# Editing a nanobody against a bacterial IclR-ED domain protein

The surface this nanobody covers is made of helices and neighbouring loops, with hydrophobic and aromatic side chains lying among positively charged ones. It belongs to the target, a bacterial IclR-ED domain-containing protein. All structures and binding effects described here are computed, and none is measured.

Target sequence: MALYSRVGSVFPYLHAVSVGKVYLSLMSEEKRHQVIQKIGLPAITKYTITDPETLEAELMQTKTCCFGFEDQELREGVRRIADPIFNFSGKHVGCIGMSASIFNFDLKDKKKYGEMVANAARKTSADMGYQSNNGPA

Starting nanobody: QVQLAESGGGLVQPGGSLRLSCSASGGIDGIDIMGWYRQAPGKQRELVASIPLIGIPTTNYADSVKGRFTISRDNVEKRVYLEMNNLKPEDTAVYYCNALKNLLDYWGQGTQVTVSS

Modelled complex:
């Protein structure tokens, strides 16, 4: 697993990477549109999402499920998962992510790996003093 | 704080050329992408061109300027340039330098470009 404390580590391909999808999903709609206009939606692989409406639907799923998922969208044969981490004030300060080859990451295991990364992200956020909405710290 | 300074604007005839320059100073480590926006009288500010300062310099252009404008960068000096060729009256606007650092926008004061015969 890797820690991503700066969005620049995945720039300019925010729409094609799990970490970037987390950042985009947590933005206001206005800011997200401005960022997408600036970076564009270039096709990097045949799996990259290049349609704005399709991306928006993906980002809504990312926000609802609380993890970003990329299926070969930056690099063929590679899948990635990312979850946000928050500090004591509730501010989004980075992500925890994992990457694997499609041979080591079957789509049937997406939920399992998503939960593993989510648990790591929650622990990291708790260590930073974050209190989740699921109860007292 | 990131501070941006534009230069190179002016008055030019249709078909002419100008080169805009923008320098970044203060807190410049971690700037992800720089670019140029423009705002004509009575219109909304619009993206003209952008270029990442990290990774592959994948440029993005507004359709109205493709083939006529070229953005380039100097990562050592944290400068970006906009070469504007075959200028048209509709390119008349205030041109603003922009930098994005950690999803925060920083803006220059703007430089006037006027294309008129």
């Amino acid at each position: 697993m890797a820690l991503y404390s700066r969005v620049g580590s995945v720039f300019p391909y925010l729409h094609a990477v799990s970490v970037g999808k987390v950042y985009l999903s947590l933005m206001s709609e206005e800011k997200r549109h401005q960022v997408i206009q600036k970076i564009g939606l270039p096709a990097i692989t045949k799996y990259t999402i290049t349609d704005p409406e399709t991306l928006e639907a993906e980002l809504m799923q990312t926000k609802t499920c609380c993890f970003g998922f990329e299926d070969q969208e930056l690099r063929e044969g590679v899948r990635r998962i990312a979850d946000p981490i928050f500090n004591f004030s509730g501010k989004h300060v980075g992500c925890i992510g994992m990457s694997a080859s499609i041979f080591n990451f079957d789509l049937k295991d997406k939920k399992k790996y998503g939960e593993m990364v989510a648990n790591a992200a929650r622990k990291t956020s708790a260590d930073m003093g974050y209190q989740s909405n699921n109860g007292p710290a | 704080q990131v501070q941006l300074a534009e230069s190179g604007g002016g008055l030019v005839q249709p078909g002419g050329s100008l080169r805009l320059s923008c320098s970044a100073s203060g807190g410049i480590d971690g700037i992800d992408i720089m670019g140029w926006y423009r705002q004509a009288p009575g219109k909304q500010r619009e993206l003209v061109a952008s270029i990442p300062l990290i990774g592959i310099p994948t440029t993005n252009y507004a359709d109205s300027v493709k083939g006529r404008f070229t953005i380039s960068r100097d990562n050592v000096e944290k400068r970006v340039y906009l070469e504007m060729n075959n200028l048209k009256p509709e390119d008349t606007a205030v041109y603003y330098c922009n930098a994005l650092k950690n999803l925060l926008d920083y803006w220059g004061q703007g430089t006037q470009v006027t294309v008129s015969s």

Residues are numbered sequentially along each chain, without an antibody numbering scheme. Each step edits the reference, meaning the best design so far, and is compared with it.

## L100Y

The binder's Leu100, in CDR3, rests against the target's Phe11. What happens when it becomes tyrosine?

The variant is a poorer predicted binder. It has no reliable modelled position on the target, so its contacts cannot explain why. The rigid ring may fit less easily than leucine.

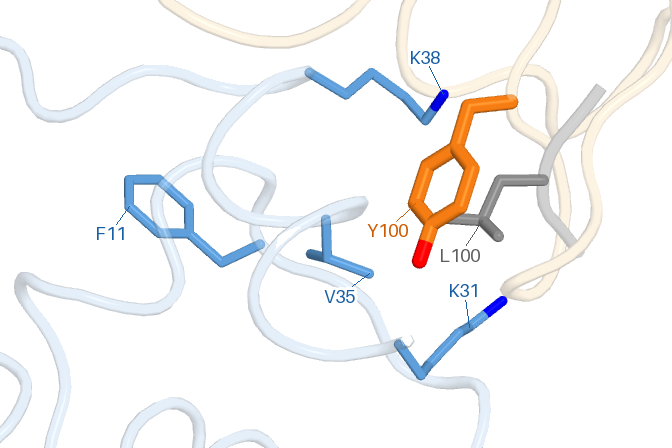
L100Y near the target's Phe11, Lys31, Val35 and Lys38, with the old side chain gray, the new one orange and target residues blue. Dashes in these pictures mark polar contacts in a single prediction; the text follows the consensus of the predictions, so the two can differ.

## S50N

In CDR2, Ser50 hydrogen-bonds to the backbone of the target's Lys38. How does asparagine fare here?

It gives a poorer predicted binder, with an uncertain placement. The longer amide may be unable to reproduce serine's close approach to the backbone.

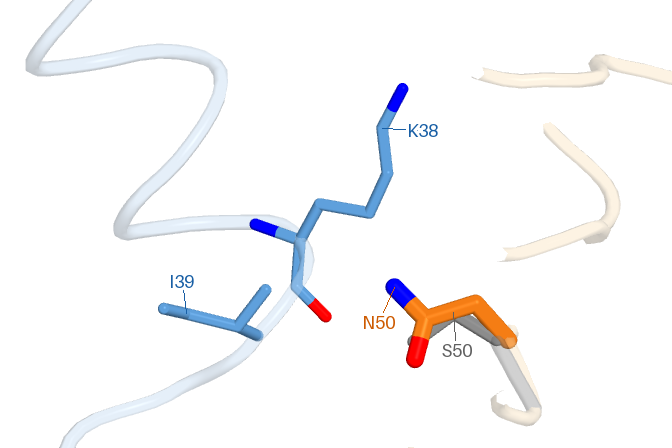
S50N, overlaid on the earlier design's pose, beside the target's Lys38 and Ile39.

## D105E

Asp105 in CDR3 forms salt bridges with the target's Lys31 and Lys38. What does lengthening it to glutamate do?

The result is a poorer predicted binder whose docking is unresolved. Since the charge is unchanged, reaching both lysines probably depends on side-chain length.

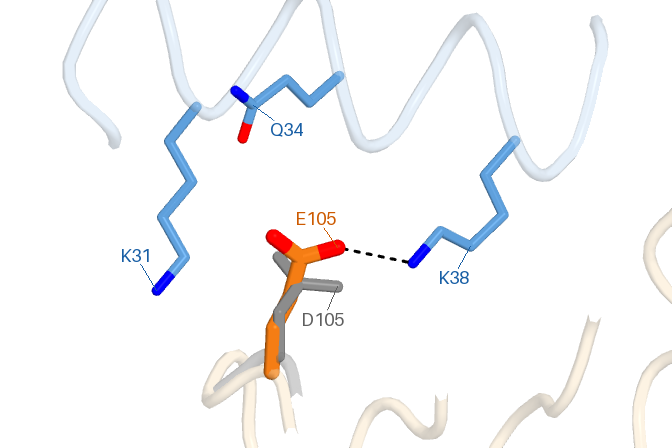
D105E with the target's Lys31, Gln34 and Lys38.

## P57S/L104R

Pro57 in CDR2 has no lasting target contact, and Leu104 in CDR3 only grazes the target's Lys31. What follows from serine and arginine in their places?

Together they make a poorer predicted binder, with no dependable pose. Losing proline could loosen the loop, and arginine could repel the lysine, but the effects cannot be separated.

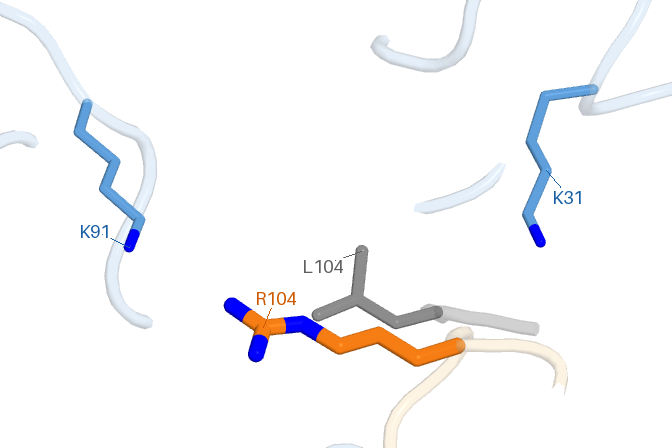
L104R near the target's Lys31 and Lys91.

## P57G/N102F

Pro57 makes no steady contact, while CDR3's Asn102 brushes the target's Arg6 and Val7. How do glycine at 57 and phenylalanine at 102 compare?

This too is a poorer predicted binder, and its orientation is unclear. Added flexibility or added bulk could be responsible.

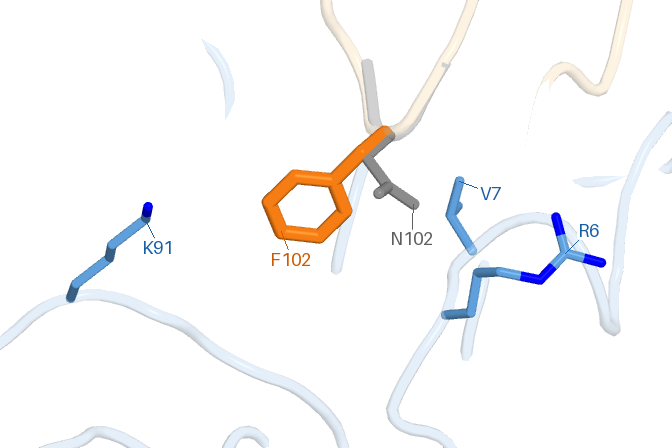
N102F, superimposed on the earlier design's pose, with the target's Arg6, Val7 and Lys91.

## L103P

Leu103 in CDR3 lies against the target's Val7 and Met27, and its backbone hydrogen-bonds to Lys31. What is the effect of proline?

The edit yields a poorer predicted binder that cannot be placed with confidence. Proline has less reach and constrains the backbone, which could disturb both kinds of contact.

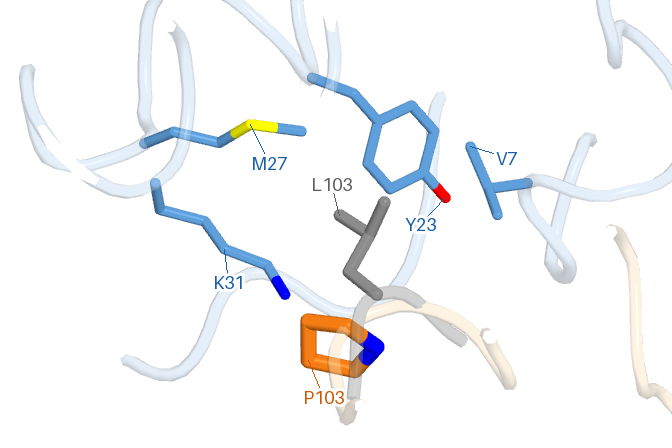
L103P, laid over the earlier design's pose, among the target's Val7, Tyr23, Met27 and Lys31.

## D32E

CDR1's Asp32 sits against the target's Phe11. How does glutamate do in its place?

It makes a poorer predicted binder, again without a trustworthy pose. A longer side chain may be hard to accommodate beside the ring. The starting design is still the reference.

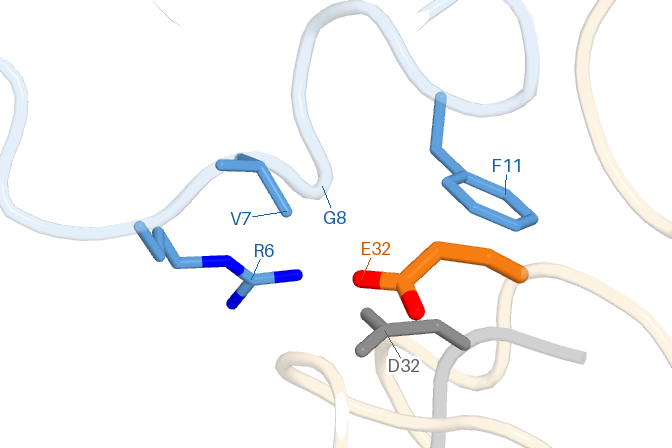
D32E with the target's Arg6, Val7, Gly8 and Phe11.

## D32S

What if the same Asp32, against the target's Phe11, becomes serine?

This variant is a better predicted binder and becomes the reference. Ser32 nestles against the target's Val10 and Pro12, suggesting that a small, uncharged residue suits this largely nonpolar stretch. Other contacts shift: the binder's Ile33 and Leu100 leave Phe11, and its Leu103 trades the target's Val7 for Tyr23.

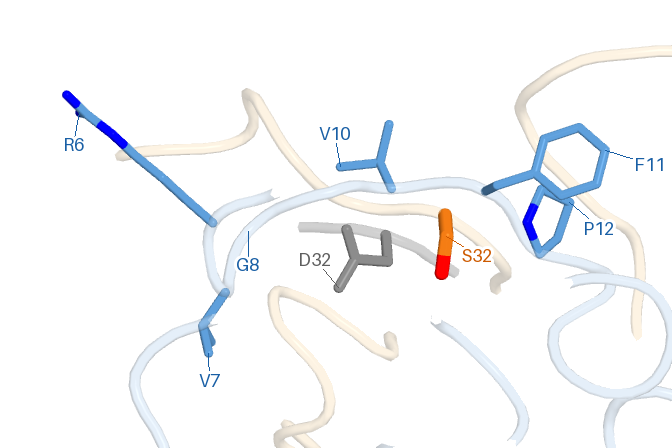
D32S beside the target's Arg6, Val7, Gly8, Val10, Phe11 and Pro12.

## T58I/N102E

In the new reference, CDR2's Thr58 hydrogen-bonds to the target's Tyr13 and touches Pro42, while Asn102 meets the target's Gly8. What do isoleucine at 58 and glutamate at 102 bring?

The pair gives a better predicted binder, and both edits are kept. Ile58 presses against Tyr13 and Pro42 and hydrogen-bonds to Tyr13 through its own backbone. Glu102 only skims the target's Val7 and Gly8. Extra hydrophobic packing is a plausible reason, though neither edit is tested alone.

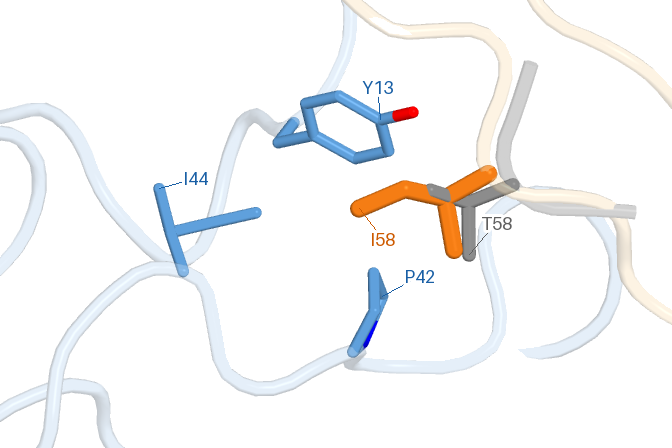
T58I with the target's Tyr13, Pro42 and Ile44.

## I54K/I56P/L100M

In CDR2, Ile54 contacts the target's Pro12, and the backbone of Ile56 hydrogen-bonds to Tyr13. Leu100 now has only glancing contact with the target's Lys31 and Lys38. How do lysine, proline and methionine, respectively, perform?

The combination is a better predicted binder, so all three carry forward. Lys54 lightly touches the target's Gly8 and Pro12, Pro56 retains the backbone bond, and Met100 reaches the target's Val35. Proline may steady the loop and flexible methionine may fit the surface, but no single edit can take the credit.

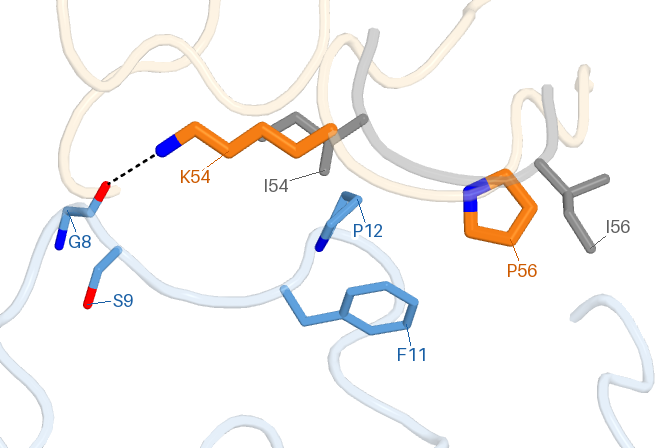
I56P and I54K near the target's Gly8, Ser9, Phe11 and Pro12.

## P52W

Pro52 in CDR2 leans on the target's Pro12 and Tyr13. What changes with tryptophan?

The outcome is a better predicted binder, which takes over as the reference. Trp52 keeps both contacts, extends to the target's Pro42 and hydrogen-bonds to the backbone of Ile39. Its broad ring and NH donor seem well matched to this site.

The binder's Ser32 and Ile33 also gain contact with Phe11, and its Asn60 bonds to the Ile39 backbone. In exchange, Pro56 and Ile58 lose their bonds to Tyr13, and Ile58 no longer packs against it.

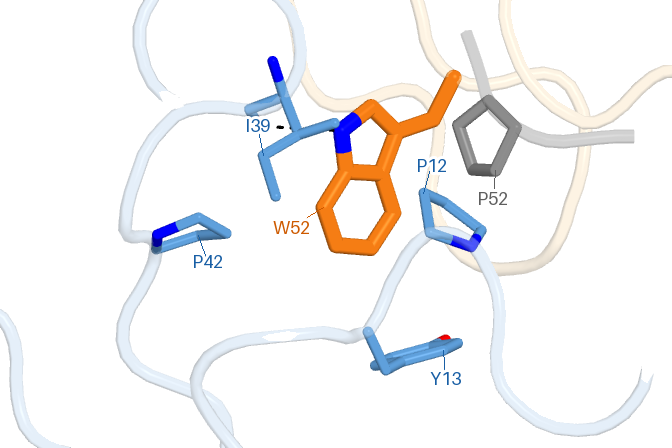
P52W among the target's Pro12, Tyr13, Ile39 and Pro42.

## M100Y/L103F

Met100 now touches the target's Phe11 and Lys38, and Leu103 touches Val7, Phe11, Met27 and Val35. What comes of tyrosine at 100 and phenylalanine at 103?

The variant is a far poorer predicted binder. Tyr100 meets the target's Val35 and Lys38, while Phe103 spreads across Val7, Gly8, Leu14, Tyr23 and Met27. Both positions lose Phe11, as does the binder's Ile33, and the binder's Tyr37 leaves Lys38. The rings may push the interface out of register. Tyrosine at 100 was also unfavorable alone in the starting design, but phenylalanine's share is unknown.

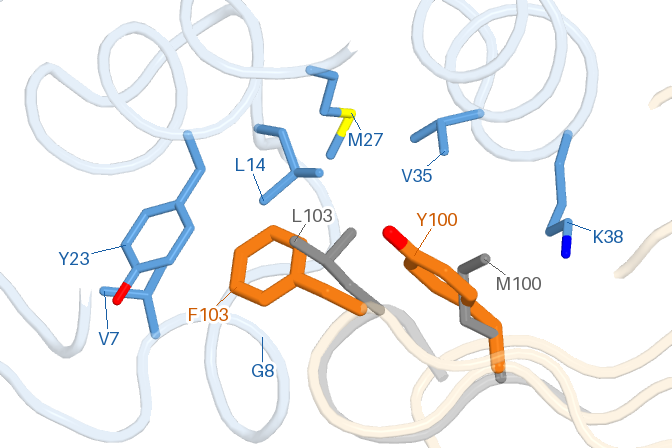
L103F and M100Y with the target's Val7, Gly8, Leu14, Tyr23, Met27, Val35 and Lys38.

## S32L

Ser32 now lies against the target's Phe11 and Pro12 and hydrogen-bonds to the Phe11 backbone. How does leucine compare?

It is a poorer predicted binder. Leu32 touches the target's Val10 and Phe11 but cannot make the hydroxyl's bond, and the binder's Ile33 and Met100 slip off Phe11. Taken with aspartate and glutamate, this suggests a site suited to a small, neutral, polar residue.

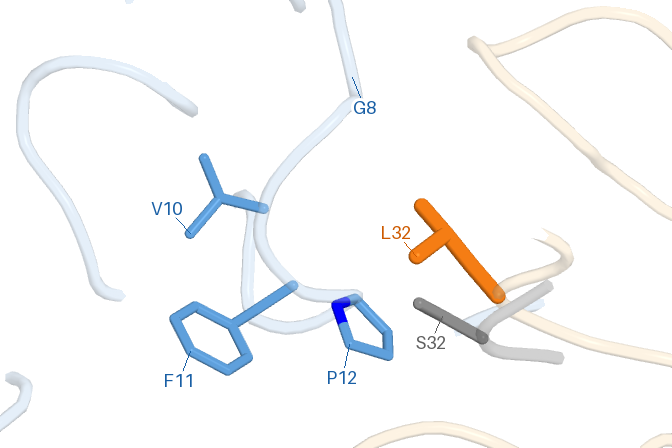
S32L beside the target's Gly8, Val10, Phe11 and Pro12.

## W52I

Trp52 spans the target's Pro12, Tyr13 and Pro42 and bonds to the Ile39 backbone. What does isoleucine do here?

The edit produces a far poorer predicted binder. Ile52 keeps Pro12 and Tyr13 but loses Pro42 and the hydrogen bond, while the binder's Ser32 and Ile33 part from Phe11. Hydrophobicity alone appears insufficient.

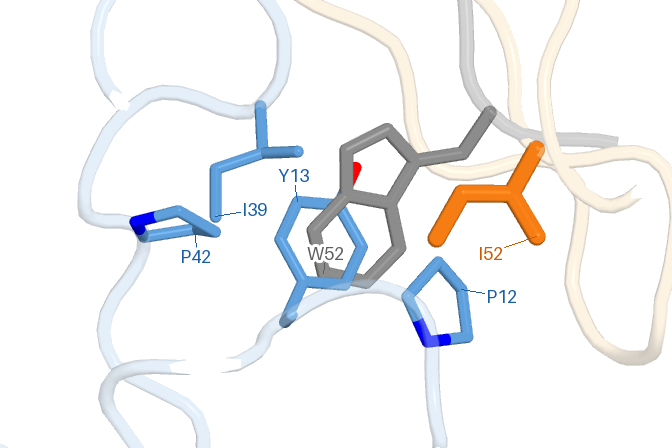
W52I with the target's Pro12, Tyr13, Ile39 and Pro42.

## W52F

And what if Trp52, with those same contacts, becomes phenylalanine?

This is a poorer predicted binder, though by less than with isoleucine. Phe52 touches the target's Pro12, Tyr13 and Ile39, but misses Pro42 and has no ring NH to donate. Ser32 and Ile33 again lose Phe11. An aromatic ring seems to supply only part of what tryptophan offers.

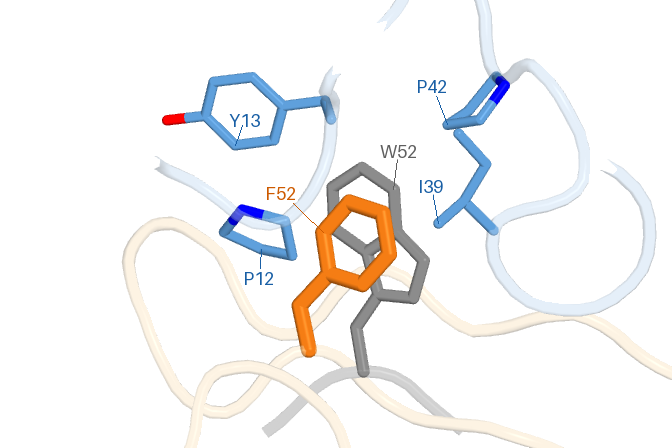
W52F with the target's Pro12, Tyr13, Ile39 and Pro42.

## What this target wants from a binder

The best design overall is the reference established by P52W. It carries D32S/P52W/I54K/I56P/T58I/L100M/N102E and is a far better predicted binder than the start, with a confidently modelled interface.

Final nanobody: QVQLAESGGGLVQPGGSLRLSCSASGGIDGISIMGWYRQAPGKQRELVASIWLKGPPITNYADSVKGRFTISRDNVEKRVYLEMNNLKPEDTAVYYCNAMKELLDYWGQGTQVTVSS

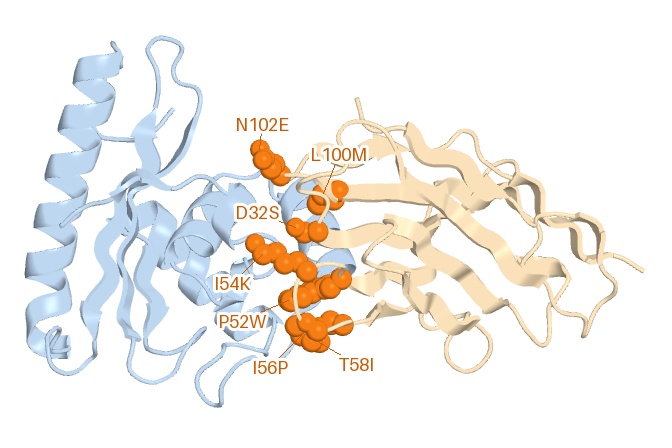
The final complex, with the target pale blue, the binder pale orange and side chains that differ from the start as orange spheres.

The predictions favor a small hydroxyl at binder position 32, bonding to the target's Phe11 backbone, and tryptophan at 52, covering Pro12, Tyr13 and Pro42 while bonding to Ile39. These two preferences have the most direct support. Aliphatic side chains supply further packing: Ile33, Met100 and Leu103 gather around the target's Phe11, and Ile58 rests on Pro42.

The target's Lys38 is a polar hub in the model. The binder's Ser50 and Asn60 bond to its backbone, Asn98 also hydrogen-bonds to it, and Asp105 bridges it and Lys31. The binder's Glu102 pairs with the target's Arg6, and Lys54 bonds to the Phe11 backbone, though neither edit is isolated.

The predictions disfavor longer side chains at 32, 50 and 105, smaller ones at 52, tyrosine at 100 and proline at 103. With less certainty, they also discourage replacing Pro57, or placing phenylalanine at 102 or 103 or arginine at 104, since those edits are tried only in pairs.